The binder covers a patch of a phage protein from Idiomarina where a short helix lies beside several strands, forming a hydrophobic surface edged with charged side chains. The binder is a helical miniprotein of 94 residues.

Target sequence: MDLLSAIEDRLGQIQVSGKALFKRIDQAVDASTILDATQVRADGAFVVPIEDGAQSNERTTGRYSQLIRERFGVLIACRSVNDALGSTVNRRLAEMKRAVRSAIAGYEPGEPYESIVFEQGQLFEFRKGGVLWIDEFSVEYIYEGQS

Starting binder: SPRRKFSAFERPVLFIKLLLLLDDYAEEQGVSIADLVNAGAGSAEELARLVERIARESPEDRERARRIAAQLEADPEALEAIYRRLKEQLARNQ

Binder helix 1 lies across target Ile34, Leu35, Val48, Ile50, Phe124 and Ile134, while helix 5 meets target Val29 to Ala31. None of these binders has been made or assayed, so all structures and outcomes are computed predictions. Each mutant is built on and compared with the reference, the best binder so far.

## Mutant 1: A81R

Problem: Binder Ala81, in helix 5, has no steady target contact. What does A81R do?

Solution: A81R is predicted to be harmless. The long arginine only grazes target Glu51, and binder Ala8 loses its contact with that residue. The starting binder remains the reference.

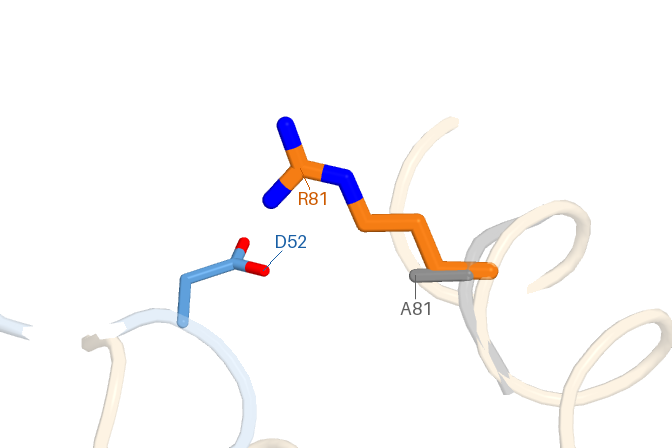
A81R near target Asp52, with the old side chain in gray, the new one in orange and the target residue in blue. Here and below, any dashes link polar atoms that lie close in one sampled model; only those that persist from model to model count as bonds in the text.

## Mutant 2: R64H

Problem: How does R64H, in helix 4, affect the complex?

Solution: R64H is predicted to destabilize it and is dropped. Arg64 forms a salt bridge with target Glu125, although it lies near the like charge of target Arg127. The shorter, mostly neutral histidine hardly reaches Glu125, so the bridge probably outweighs the repulsion.

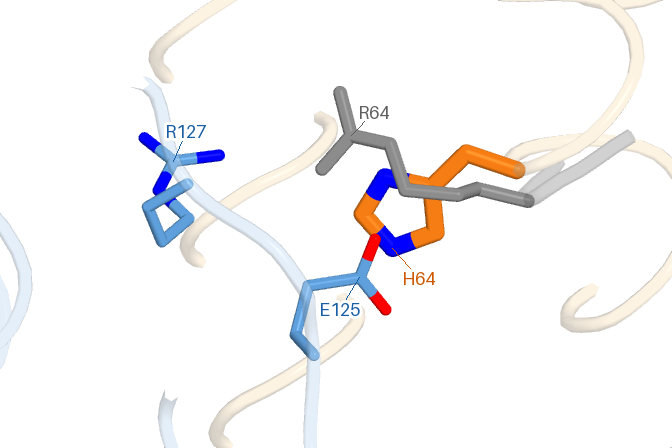
R64H with target Glu125 and Arg127.

## Mutant 3: K17R

Problem: K17R exchanges one positive side chain for another in helix 1. Does it matter?

Solution: K17R is predicted to make little difference, and lysine stays. Both residues rest against target Phe124. Arginine adds a hydrogen bond to that residue's backbone, without evident benefit.

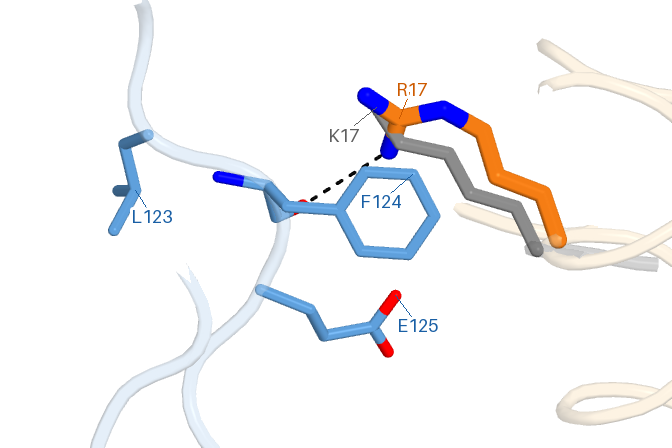
K17R with target Leu123, Phe124 and Glu125.

## Mutant 4: F15L

Problem: Binder Phe15, in helix 1, only brushes target Ile34. What follows from F15L?

Solution: F15L is predicted to be harmful and is discarded. Leucine makes no steady target contact, and three other binder residues lose interactions: Arg11 its salt bridge with target Glu51, Leu19 its packing against target Leu35, and Arg85 its hydrogen bond to the backbone of target Val29. The ring may help position these residues.

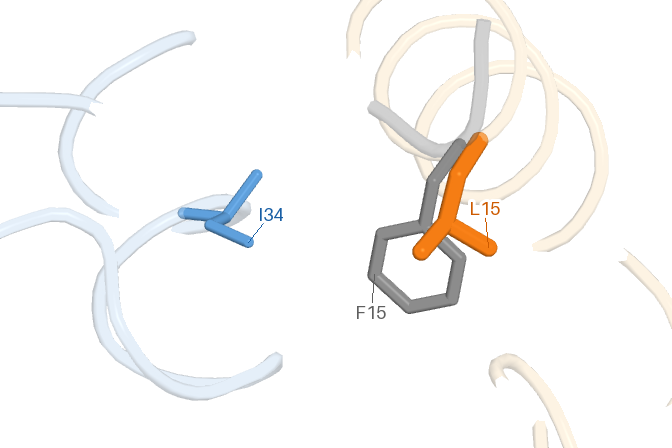
F15L beside target Ile34.

## Mutant 5: P12F/N93S

Problem: What happens when P12F/N93S alters helices 1 and 5 together?

Solution: P12F/N93S is predicted to stabilize the complex and becomes the reference. Pro12 touches only target Ile50, whereas Phe12 spans target Val48, Ile50 and Ile134. Asn93 grazes target Ala31, whereas Ser93 hydrogen-bonds to the backbone of target Ser32.

Binder Phe9 gains target Gln120, and binder Leu20 trades target Arg127 for Phe124. Binder Ile16 and Arg85 lose target Val48 and Val29, respectively. Covering the hydrophobic strands and removing a helical proline could both help, but neither mutation is tried alone.

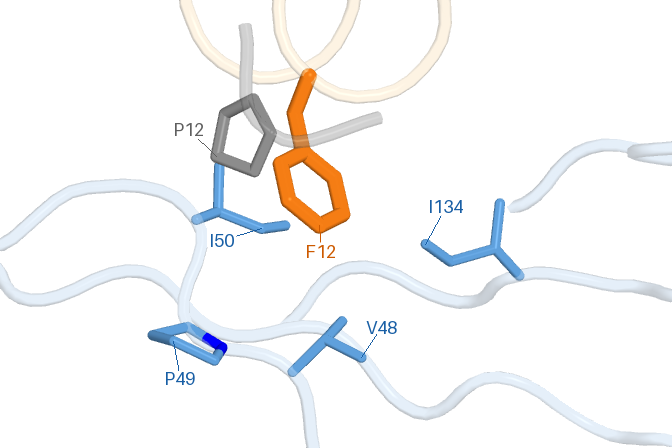
P12F with target Val48, Pro49, Ile50 and Ile134.

## Mutant 6: S93K

Problem: What is the effect of S93K, near the end of helix 5?

Solution: S93K is predicted to be neutral, so serine stays. Lysine gives up the hydrogen bond to the backbone of target Ser32 and merely skims that residue, which suggests that this bond contributes little.

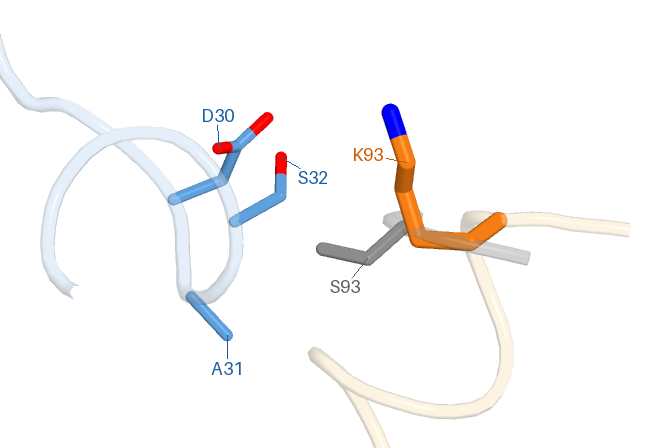
S93K with target Asp30, Ala31 and Ser32.

## Mutant 7: D23E/R85F

Problem: D23E/R85F lengthens an acid in helix 1 and puts a ring in helix 5. How does it fare?

Solution: The pair is predicted to destabilize the complex and is not kept. Glu23 lies against target Leu35 as Asp23 does, and binder Leu20 regains target Arg127. In the reference, Arg85 hydrogen-bonds to the backbone of target Ile50, but Phe85 finds no lasting partner. That loss is a plausible cause, though D23E may contribute.

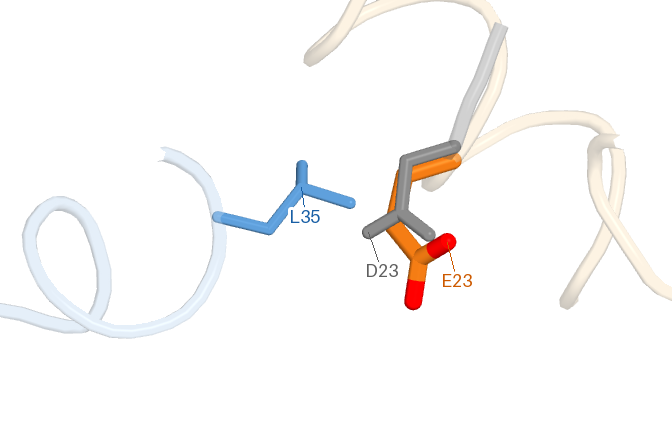
D23E beside target Leu35.

## Mutant 8: L19I/L20F

Problem: What comes of reshaping two hydrophobic side chains in helix 1 with L19I/L20F?

Solution: L19I/L20F is predicted to be very harmful, and both leucines stay. Leu19 contacts target Ala31, Ile34 and Leu35, while Ile19 keeps only Leu35. Phe20 retains target Thr38 and Phe124 and adds Glu125, Arg127 and Leu132. More contact need not mean a better fit: the ring may crowd the site, the β-branched isoleucine may cover the target helix poorly, or both.

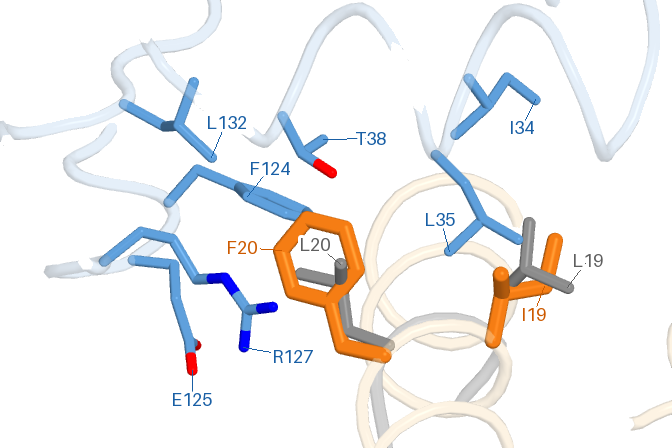
L19I/L20F with target Ile34, Leu35, Thr38, Phe124, Glu125, Arg127 and Leu132.

## Mutant 9: D23L

Problem: Binder Asp23 rests against target Leu35. What does the hydrophobic substitution D23L do?

Solution: D23L is predicted to destabilize the complex severely and is rejected. Pairing two leucines looks reasonable, yet the mutant cannot be placed reliably on the target, so its contacts offer no explanation. Position 23 may be partly exposed to water and favor a polar group.

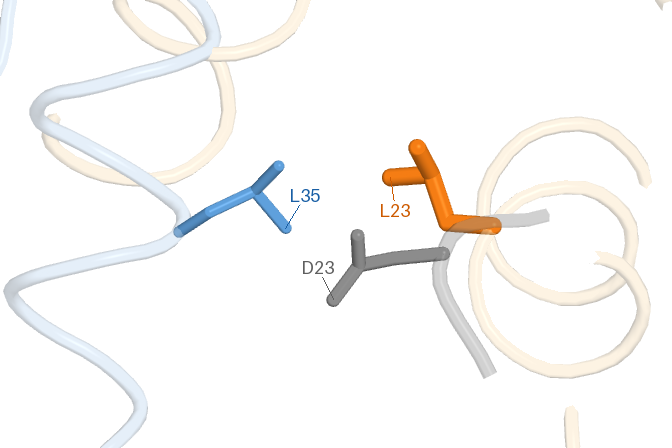
D23L beside target Leu35, with the mutant laid onto the reference's pose.

## Mutant 10: F9T

Problem: How does the complex respond to F9T, early in helix 1?

Solution: F9T is predicted to be harmful, leaving the reference unchanged. Phe9 spreads over target Ile50, Gln120, Gln122, Ile134 and Glu136. Threonine reaches only Glu136 and is probably too small to cover these strands.

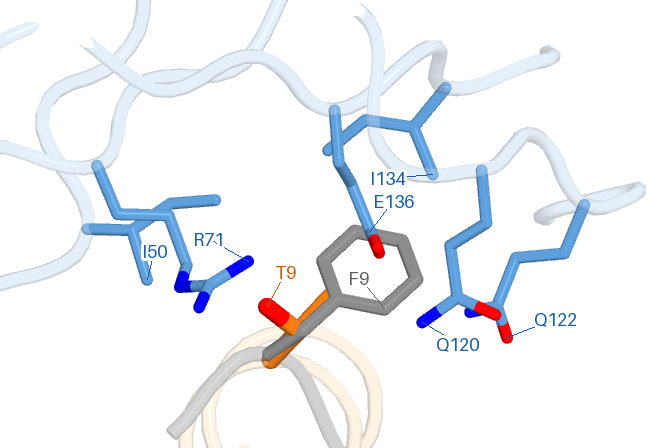
F9T with target Ile50, Arg71, Gln120, Gln122, Ile134 and Glu136.

## Mutant 11: D23N/Q89D

Problem: D23N/Q89D removes a negative charge from helix 1 and adds one to helix 5. What results?

Solution: This pair is predicted to be helpful and is carried forward. Asn23 keeps the contact with target Leu35. Gln89 hydrogen-bonds to the backbone of target Val29, Asp30 and Ala31, and Asp89 replaces those bonds with one from its own backbone to that of Ala31, while still resting on Asp30 and Ala31.

Binder Leu90 now touches target Ala31 too, and binder Ser93 bonds to its backbone. The shorter residue 89 may let helix 5 settle closer, but the two mutations' effects cannot be separated.

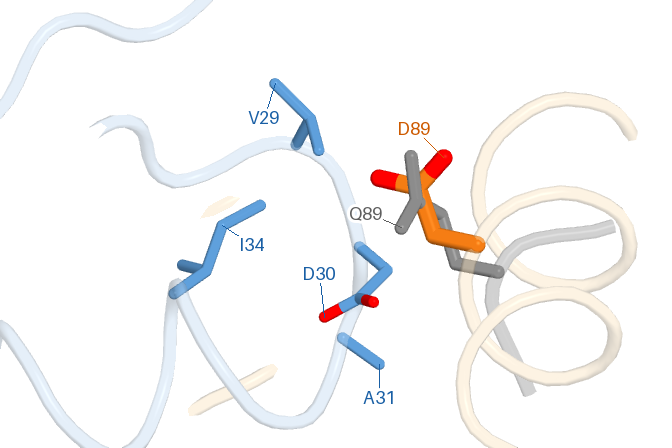
Q89D with target Val29, Asp30, Ala31 and Ile34.

## Mutant 12: I16L

Problem: I16L moves a side-chain branch in the middle of helix 1. What is the outcome?

Solution: I16L is predicted to stabilize the complex, giving a new reference. Both isomers contact target Ile34 and Phe124, but their neighbors change. Binder Lys17 gains a hydrogen bond to the backbone of Phe124 and a salt bridge with target Glu125. Binder Leu20 also reaches Glu125, while binder Val13 leaves Phe124. Leucine probably seats the helix better along this strand.

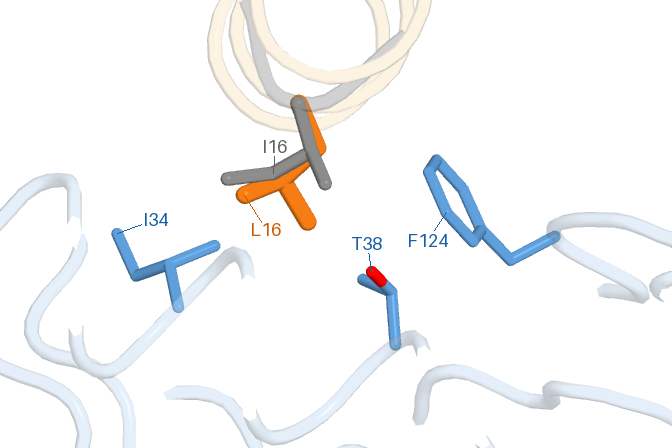
I16L with target Ile34, Thr38 and Phe124.

## Mutant 13: F9L/S93A

Problem: What does F9L/S93A do, with a mutation near each end of the binder?

Solution: F9L/S93A is predicted to destabilize the complex and is set aside. Leu9 keeps target Gln120, Ile134 and Glu136 but loses Gln122. Ala93 touches target Asp30 but lacks the hydroxyl that bonds to the backbone of target Ala31 and Ser32. Binder Leu16 and Leu20 lose target Ile34 and Glu125, respectively, and the salt bridge from binder Asp24 to target Arg127 breaks. Either mutation could be responsible.

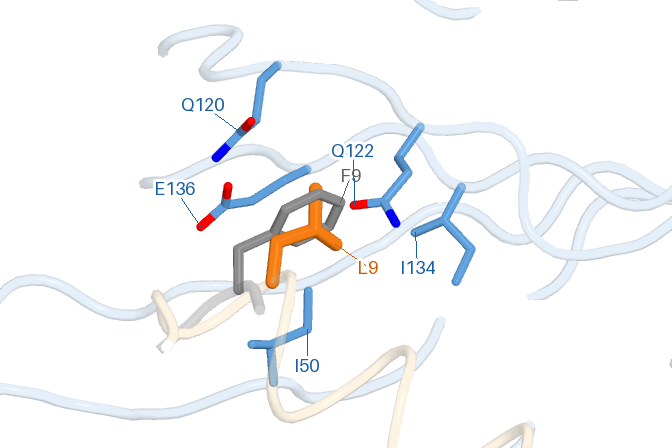
F9L with target Ile50, Gln120, Gln122, Ile134 and Glu136.

## Mutant 14: L16I/E73R

Problem: L16I/E73R restores isoleucine in helix 1 and reverses a charge in helix 4. How does it compare?

Solution: The combination is predicted to be strongly harmful and is not adopted. Ile16 still touches target Ile34 and Phe124, and binder Val13 regains Phe124, but binder Lys17 loses its hydrogen bond and salt bridge, and binder Leu20 loses target Glu125. This mirrors mutant 12, consistent with a preference for leucine. Neither Glu73 nor Arg73 steadily touches the target, and the contacts do not explain why this loss exceeds the earlier gain.

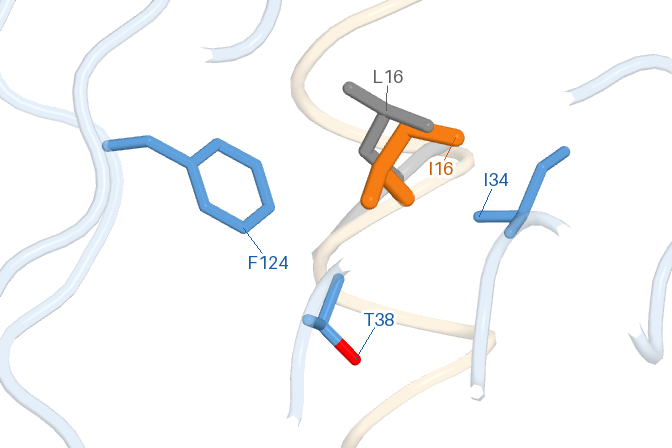
L16I with target Ile34, Thr38 and Phe124.

## Mutant 15: R11K/D89E

Problem: R11K/D89E preserves both charges, in helices 1 and 5. What is its effect?

Solution: R11K/D89E is predicted to be harmful, so the reference stands. Lys11 fails to keep the salt bridge that Arg11 makes with target Glu51. Glu89 loses the backbone hydrogen bond and only brushes target Val29, Asp30 and Ala31. Binder Leu90 and Ile33 lose target Ala31 and Leu35, respectively, though binder Phe9 gains target Ile50. Shape and reach seem to matter at one or both positions.

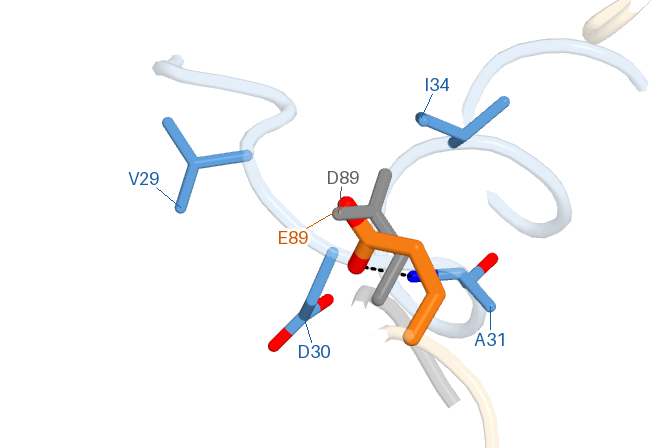
D89E with target Val29, Asp30, Ala31 and Ile34.

## Mutant 16: A8I

Problem: Does adding bulk early in helix 1 with A8I change anything?

Solution: A8I is predicted to leave stability about the same and is not retained. Isoleucine keeps alanine's contact with target Glu51 and adds target Arg71, but these charged residues probably offer little hydrophobic surface to bury.

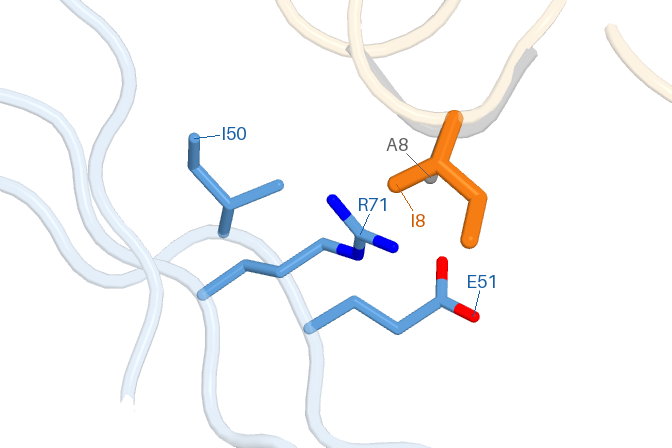
A8I with target Ile50, Glu51 and Arg71.

## Mutant 17: F9Y/L90V

Problem: F9Y/L90V adds a hydroxyl in helix 1 and shortens a side chain in helix 5. What follows?

Solution: F9Y/L90V is predicted to be harmless, and the reference is unchanged. Tyr9 keeps the ring's contacts with target Gln120, Gln122, Ile134 and Glu136 and adds hydrogen bonds to the backbone of Gln122 and Ile134. Val90 scarcely reaches target Ala31, on which Leu90 rests. Both mutations may be neutral, or a gain may offset a loss.

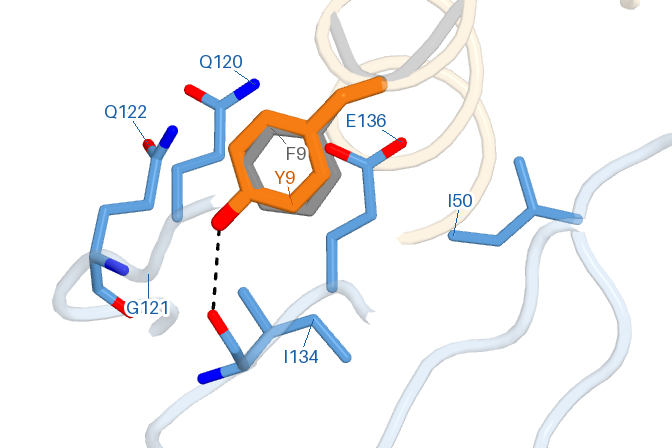
F9Y with target Ile50, Gln120, Gly121, Gln122, Ile134 and Glu136.

## What the target favors

The best design carries P12F/I16L/D23N/Q89D/N93S and is predicted to form a far more stable complex than the starting binder.

Final binder: SPRRKFSAFERFVLFLKLLLLLNDYAEEQGVSIADLVNAGAGSAEELARLVERIARESPEDRERARRIAAQLEADPEALEAIYRRLKEDLARSQ

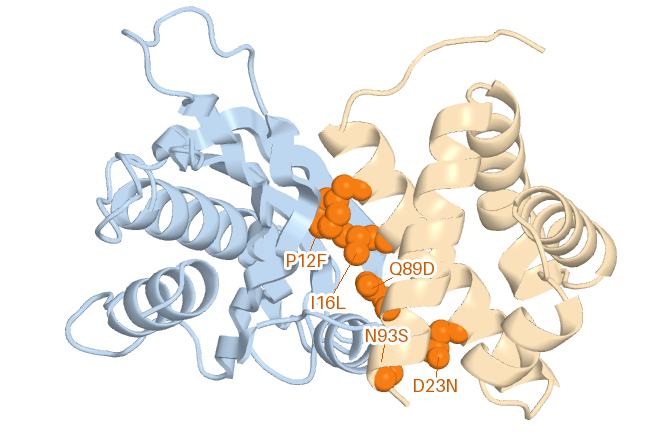
The final complex, with the target in pale blue, the binder in pale orange and the side chains that differ from the start as orange spheres.

The predictions favor a hydrophobic face on binder helix 1: aromatic rings at positions 9 and 12 over the strands around target Ile134, and leucines at 16, 19 and 20 against the target helix and Phe124. Around this face, they favor salt bridges from binder Arg11 to target Glu51, binder Lys17 and Arg64 to target Glu125, and binder Asp24 to target Arg127. In helix 5, the favored arrangement has Arg85 bonded to the target backbone and a short Asp89 against target Asp30 and Ala31. Binder Phe15 seems to provide support, and position 23 appears to suit a small polar residue.

The predictions argue against leucine at binder position 15 or 23, isoleucine at 16, a small side chain at 9 and histidine at 64. The preferences at 11, 12, 19, 20, 85 and 89 are less certain because they rest on paired mutations, and Asp24 is never varied. Binder positions 8, 81 and 93 tolerate the larger side chains tried, with no predicted gain.